# A nanobody against a bacterial acylphosphatase

Target, a bacterial acylphosphatase: MKAVRIVVAGLVQGVWYRASTRREAQRLNLSGWVRNLPDGRVEIQAQGPDQALEELIHWCHEGPPGARVTAVTVEPLAPEPQLCGFEVRY

Starting nanobody: QVQLVESGGGLVQTGDSLRLSCAASGRTFSIEEMGWFRQAPGKERELVAAIYVIDGETYYADFAKGRFTISRDNAKNMLYLRMSSLKPEDTAVYYCAAVLRGGPSLLHGSASYWGQGTQVTVSS

Backbone model:
Amino acid sequence: MKAVRIVVAGLVQGVWYRASTRREAQRLNLSGWVRNLPDGRVEIQAQGPDQALEELIHWCHEGPPGARVTAVTVEPLAPEPQLCGFEVRY
Amino acid sequence: QVQLVESGGGLVQTGDSLRLSCAASGRTFSIEEMGWFRQAPGKERELVAAIYVIDGETYYADFAKGRFTISRDNAKNMLYLRMSSLKPEDTAVYYCAAVLRGGPSLLHGSASYWGQGTQVTVSS
């Protein structure tokens, strides 16, 4: 299993990006979390199979209908085996 | 086993304000999203505004931004849509919609439950 940190820039807060990420990650059976950053970006930690992570990253470039994504930055993380489920952090 | 009942529609003049209400009843504890859609004659039903129940985050269609406000009563499963600066183009049947956990998202035009609708008519 792999883990990634994803940071999404653009018009991505106030458009249900976090709720939509949770829904997508749960559909893909990924664990982790998503939160708003103070600078207007969205931060995601996700872990699971390589193919599911790639699907999530692909989705992040589009986001929900109201989002306008300008950048997606992905960096690897060490997996956290105790992490389960996928939730929005506040 | 959720029932949604809209009220507050009617005939108003251009520039007026109107508040729609939706009472949710039944097994409401699983509701994750609530929102308002509208359908004008000959047009597809379109999302107006939505609210994510757990944290109150809102979503608005472009035509609604700055004119319409969605809100929810935390305790009563009441959903509201305050519409201001109404235009003839806002004339439609307005529907309350709800999505249960695990259901389709309002952002994609689908819902677990729909109300019967309330007519809003805005005259010139």
């Amino acid at each position: 299993m792999k883990a990634v940190r994803i940071v999404v820039a653009g018009l991505v807060q106030g458009v249900w990006y976090r709720a939509s990420t949770r829904r997508e990650a749960q559909r893909l059976n990924l664990s982790g979390w998503v939160r708003n950053l103070p600078d207007g970006r969205v931060e995601i930690q996700a872990q699971g199979p390589d193919q599911a992570l790639e699907e999530l990253i692909h989705w992040c470039h589009e986001g929900p209908p109201g989002a306008r994504v300008t950048a997606v930055t992905v960096e690897p993380l060490a997996p956290e085996p105790q992490l389960c489920g996928f939730e929005v952090r506040y | 086993q959720v029932q949604l009942v809209e009220s507050g529609g009617g005939l108003v003049q251009t520039g007026d304000s109107l508040r729609l209400s939706c009472a949710a009843s039944g097994r409401t504890f699983s509701i994750e999203e609530m929102g308002w859609f509208r359908q004008a004659p000959g047009k597809e039903r379109e999302l107006v505004a939505a609210i994510y129940v757990i944290d109150g985050e809102t979503y608005y269609a472009d035509f609604a931004k700055g004119r319409f406000t969605i809100s929810r009563d935390n305790a009563k499963n009441m959903l509201y849509l305050r519409m201001s600066s109404l235009k003839p183009e806002d004339t439609a049947v307005y529907y309350c919609a709800a999505v249960l956990r695990g259901g389709p998202s309002l952002l994609h035009g689908s819902a677990s439950y729909w109300g019967q609708g309330t007519q809003v008519t805005v005259s010139s």

## The site

The site centred on target W16 and an adjoining helix bearing R18, R22 and R23. Binder E33, A50, Y52, E57, Y59 and L107 packed against that tryptophan, while binder E32, E33 and E57 formed salt bridges with the arginines. Binder D55 reached target Y90.

All structures and outcomes here were computed by modelling, and none was measured in an experiment. Numbering runs sequentially along each chain rather than by an antibody scheme. Residues belong to the binder unless marked as the target's.

## Around target W16 and Y90

Round 1 made the swap Y59V in CDR2, where the tyrosine had packed on target V15, W16 and G66. With this swap, the nanobody was predicted to bind far better, and it became the best design so far. Valine kept target V15 and W16 but gave up G66, while E57 gained packing on target G14. A compact hydrophobic side chain may have let CDR2 settle closer to this loop.

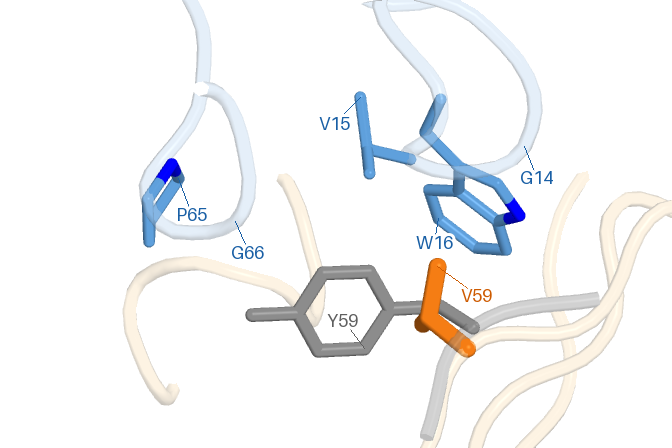
Y59V beside target V15, W16 and G66, with the old side chain gray, the new one orange and target residues blue. In every panel, a dashed line is a polar contact in that particular model; the text goes by what most predictions agree on, which may be fewer bonds.

Round 2 tried E33M in CDR1. The glutamate had packed on target W16 and formed a salt bridge with target R23. The modelled interaction lost much of its strength against the best design so far, and the swap was dropped. No reliable pose emerged. Methionine can pack but cannot balance an arginine's charge, which probably mattered here.

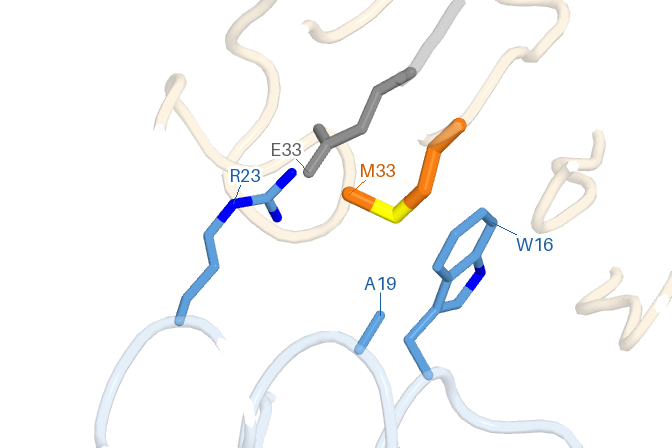
E33M with target W16, A19 and R23.

Round 3 tested I54Y, replacing a CDR2 isoleucine that rested on target Y90. The swap weakened predicted binding and was rejected. Tyrosine found no lasting contact, although E32 gained a salt bridge with target R23. The rigid ring apparently fitted this edge less well than an aliphatic chain.

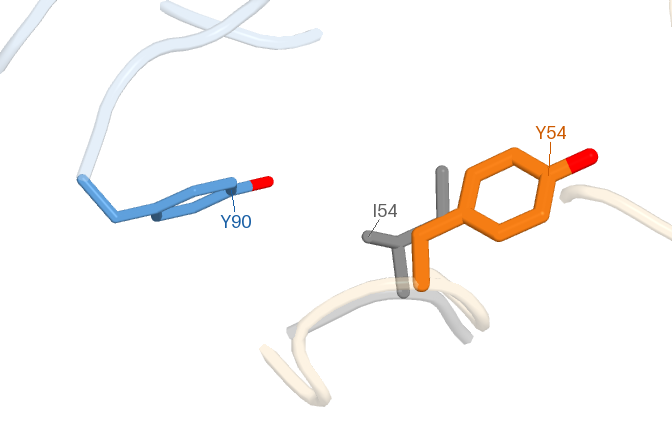
I54Y with target Y90.

Round 4 introduced D55W next door. The aspartate had paired with target R18 and both hydrogen-bonded to and packed on target Y90. The swap was classed as strongly affinity-reducing in the prediction and was discarded. The complex could not be modelled reliably. Losing the charge and adding bulk could both have contributed.

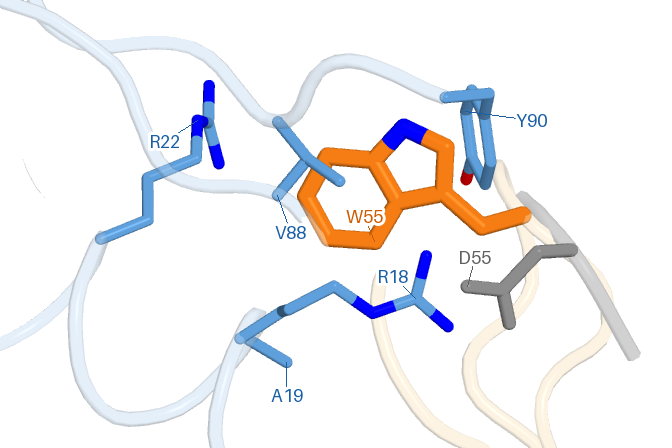
D55W with target R18, R22 and Y90.

## Where CDR2 and CDR3 meet the target

Round 5 combined V59F+H108W. The valine had touched target V15 and W16, and the CDR3 histidine target P65. After these swaps, the binder showed a large loss in predicted affinity, so neither was kept. F59 retained only target W16, while W108 stayed on target P65. A ring at 59 may have undone the benefit of valine, but the two effects could not be separated.

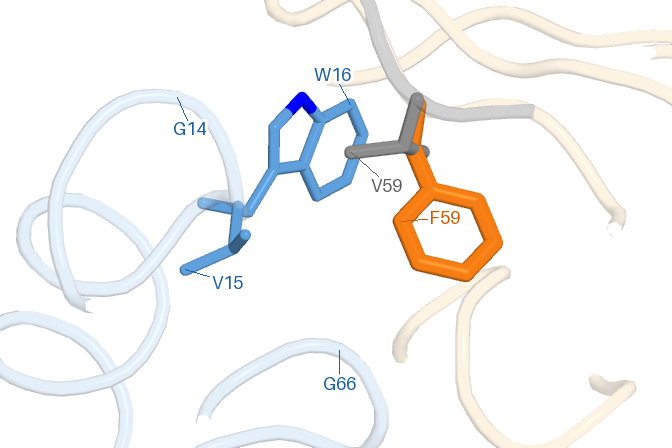
V59F with target G14, V15, W16 and G66.

Round 6 made H108Y alone, again replacing the histidine on target P65. The variant was expected to bind more strongly and became the best design so far. Tyrosine packed on the same proline, so the contacts did not explain the gain, though its larger ring may have covered the surface better.

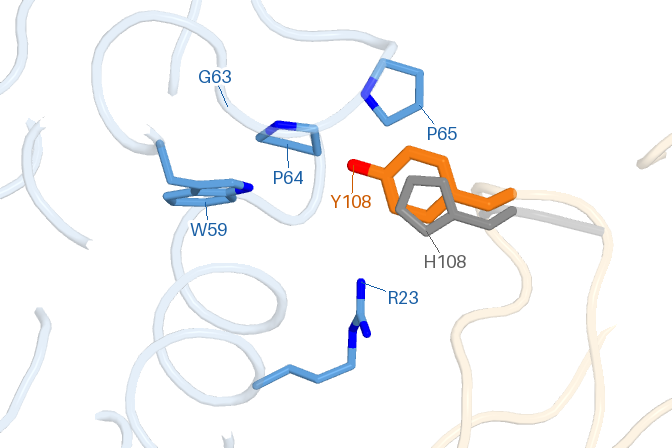
H108Y with target R23, P64 and P65.

Round 7 paired Y52M+S105T. In CDR2, Y52 had packed on target W16 and A19 and hydrogen-bonded to target R22; in CDR3, S105 had lain against target R23. With both swaps, the nanobody was predicted to bind far better, and both joined the best design so far.

Methionine preserved the packing, while threonine kept target R23 and added a hydrogen bond to target W16. E32 gained packing and a hydrogen bond at target Y90, and E33 paired with target R22. D55 lost its hydrogen bond to target Y90, and E57 lost backbone-mediated bonds to target G14 and W16. The rearrangement seemed to suit the site, but neither swap could take sole credit.

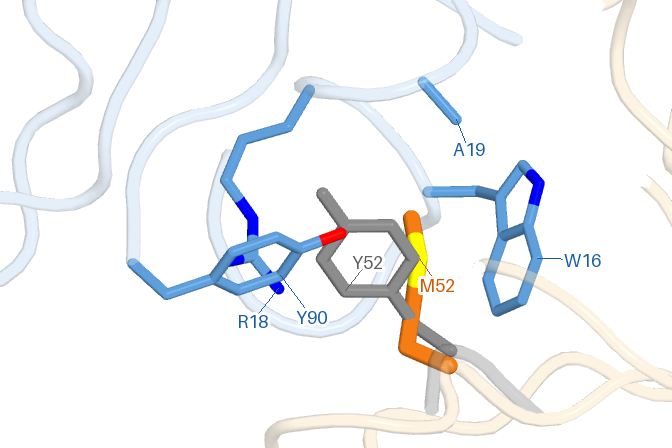
Y52M with target W16, R18, A19 and Y90, the old binder overlaid on the new pose.

## The Y90 edge and the helix face

Round 8 tried D55S, removing an aspartate that paired with target R18 and packed on target Y90. The computed interaction was much weaker than that of the best design so far, and aspartate stayed. Serine kept the packing but lost the salt bridge; E32 also left target Y90. Since small and large neutral replacements had both fared badly, the charge probably mattered.

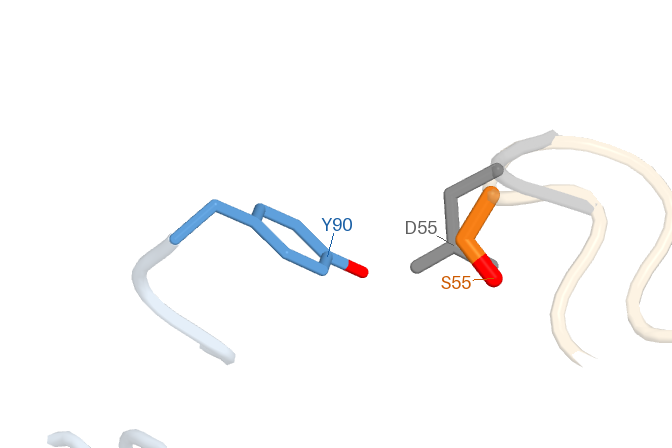
D55S with target Y90, the old binder overlaid on the new pose.

Round 9 tested Y108M. By now, the tyrosine lay on target S20 and R23. The swap sharply weakened predicted binding and was set aside. Methionine only grazed target P65, and the binder shifted, separating E32 from target Y90 and E33 from target R22. A flat tyrosine ring may have braced the helix as a flexible chain could not.

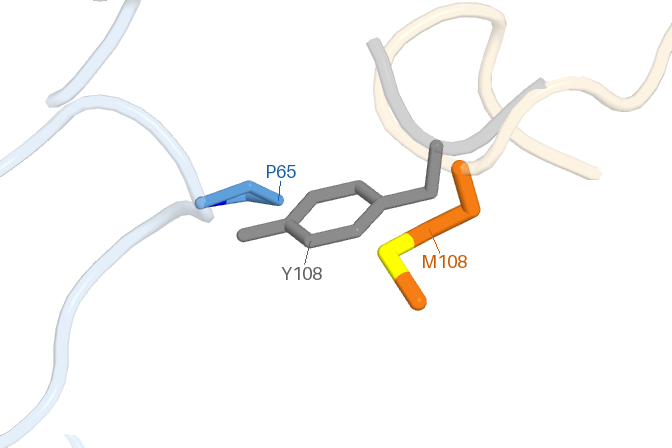
Y108M with target P65, the old binder overlaid on the new pose.

Round 10 made I54L, changing the isoleucine on target Y90 to its isomer. The swap was classed as roughly affinity-neutral in the prediction, and isoleucine was retained. Leucine packed on the same ring, suggesting that either branched aliphatic shape would serve.

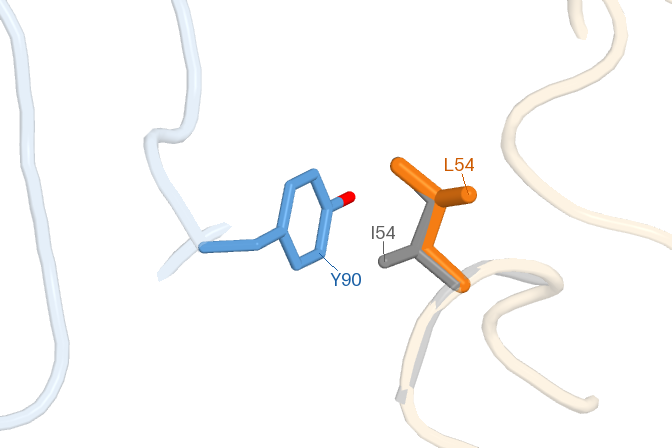
I54L with target Y90.

Round 11 combined P104T+T105P in CDR3. The proline's backbone had hydrogen-bonded to target R22, while the threonine bonded to target W16 and packed on target R23. After these swaps, predicted affinity fell far below that of the best design so far, and both were dropped. No dependable pose was found. Moving the proline removed the hydroxyl at 105 and probably reshaped the loop, though either swap might have been responsible.

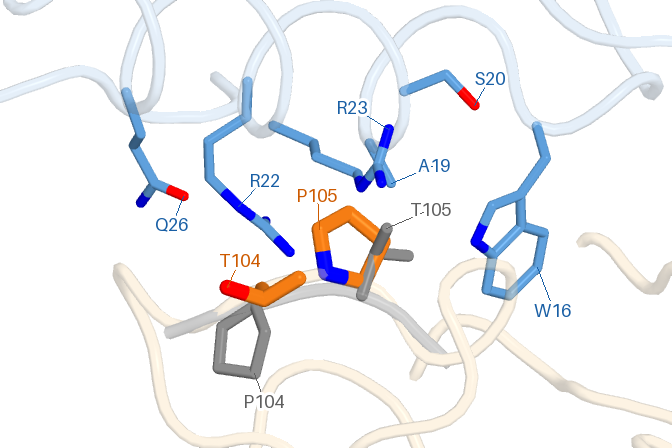
P104T+T105P with target W16, R22, R23 and Q26, the variant overlaid on the earlier design's pose.

## In and beside the contact surface

Round 12 introduced R101W, at a CDR3 arginine with no persistent target contact. The variant was expected to bind far less strongly and was rejected. Tryptophan made no lasting contact either, yet the binder moved, and E32 lost target Y90 while E33 lost target R22. The effect was presumably indirect, perhaps through the shape of CDR3.

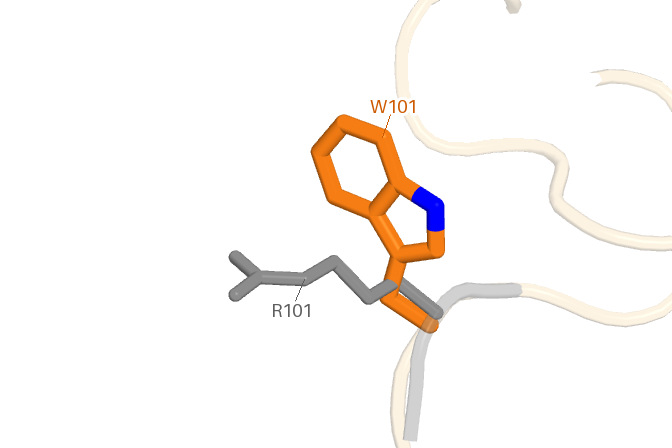
R101W, with the old binder overlaid on the new pose and no target residue close enough to draw.

Round 13 tried I51Y, at a CDR2 residue that only brushed target W16. With this swap, the nanobody was predicted to bind far worse, so isoleucine remained. Tyrosine was just as peripheral, but E32 and E33 lost the same partners as in the previous round. Direct contact did not explain the result; the larger ring may have disturbed the loop's support.

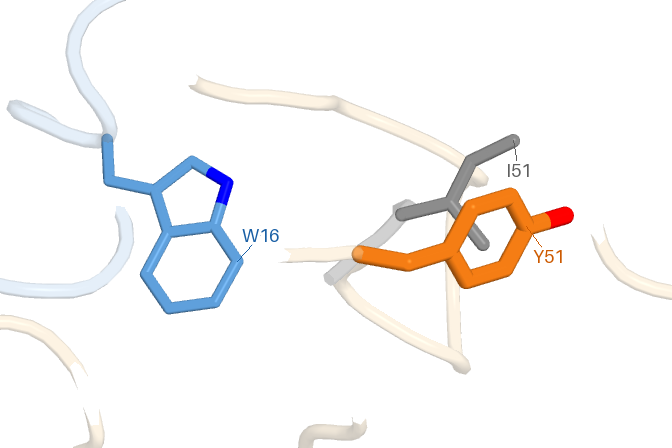
I51Y with target W16.

Round 14 tested V59D, replacing the valine that packed on target W16. The modelled interaction lost considerable strength, and the swap was discarded. Aspartate still touched the tryptophan, and I54 gained target R89, but E32 and D55 lost their packing on target Y90. A charge probably suited this hydrophobic spot poorly, so small size alone was not enough.

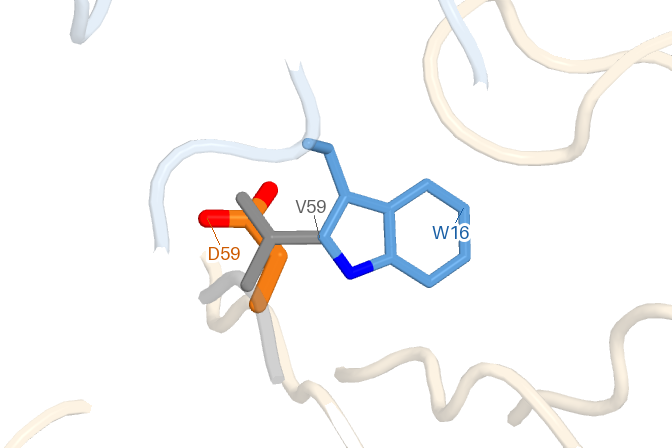
V59D with target W16.

Round 15 made T105D, where threonine bonded to target W16 and packed on target R23. The swap greatly weakened predicted binding and was not kept. Aspartate preserved both contacts and added target A19, but formed no salt bridge. E32 lost target Y90, and the G102 backbone lost its bond to target Q26. An unpaired charge may have been costly here, despite the nearby arginines.

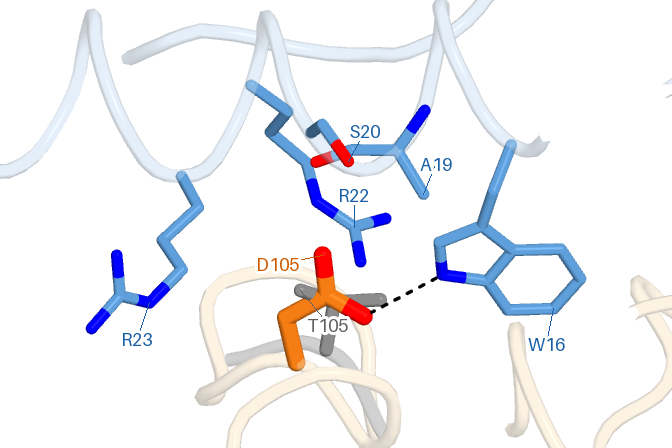
T105D with target W16, A19, R22 and R23.

Round 16 restored two starting residues with T105S+Y108H. The threonine had engaged target W16 and R23, and the tyrosine target S20 and R23. The pair was classed as strongly affinity-reducing in the prediction and was rejected. Serine lost the bond to target W16, histidine returned to target P65, E32 left target Y90, and E33 switched from target R22 to R23. M52 was still present, so it was apparently insufficient to hold the newer arrangement alone.

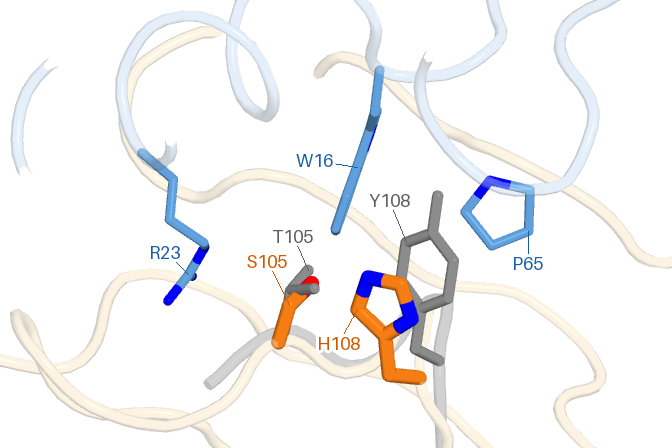
T105S+Y108H with target W16, R23 and P65, the old binder overlaid on the new pose.

## The whole interface

The best design overall came from round 7 and carried Y52M+Y59V+S105T+H108Y. Its interface was modelled with confidence, and it was predicted to bind far better than the starting nanobody.

Final nanobody: QVQLVESGGGLVQTGDSLRLSCAASGRTFSIEEMGWFRQAPGKERELVAAIMVIDGETVYADFAKGRFTISRDNAKNMLYLRMSSLKPEDTAVYYCAAVLRGGPTLLYGSASYWGQGTQVTVSS

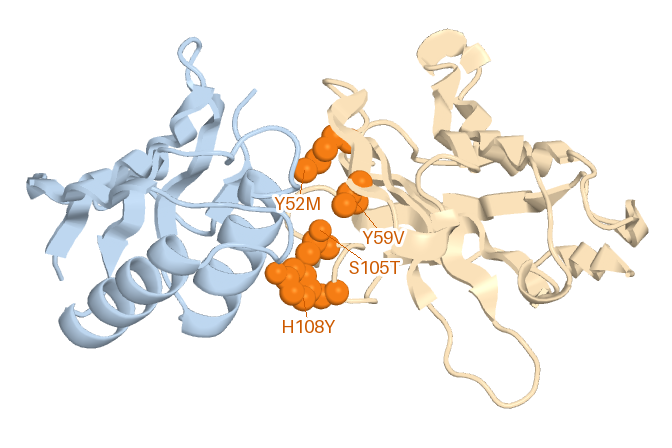
The final complex, with the target pale blue, the binder pale orange and side chains that differ from the start as orange spheres.

The predictions favored surrounding target W16 with nonpolar side chains: A50, M52, L107 and a compact valine at 59. The target's arginines called for well-placed acids, with E32 and E33 facing R22, and D55 and E57 facing R18. Target Y90 took packing from D55 and from isoleucine or leucine at 54, plus a contact with E32 that many weaker variants lost.

Along the target helix, the models favored the backbone of binder residues 102–104 bonding to target R22 and Q26, neutral threonine at 105, and tyrosine at 108. They disfavored removing the acids at 33 or 55, adding acids at 59 or 105, methionine at 108, and moving the CDR3 proline. Large aromatics at 51, 54, 55 and 101 also lowered predicted affinity, even where the original residue scarcely met the target.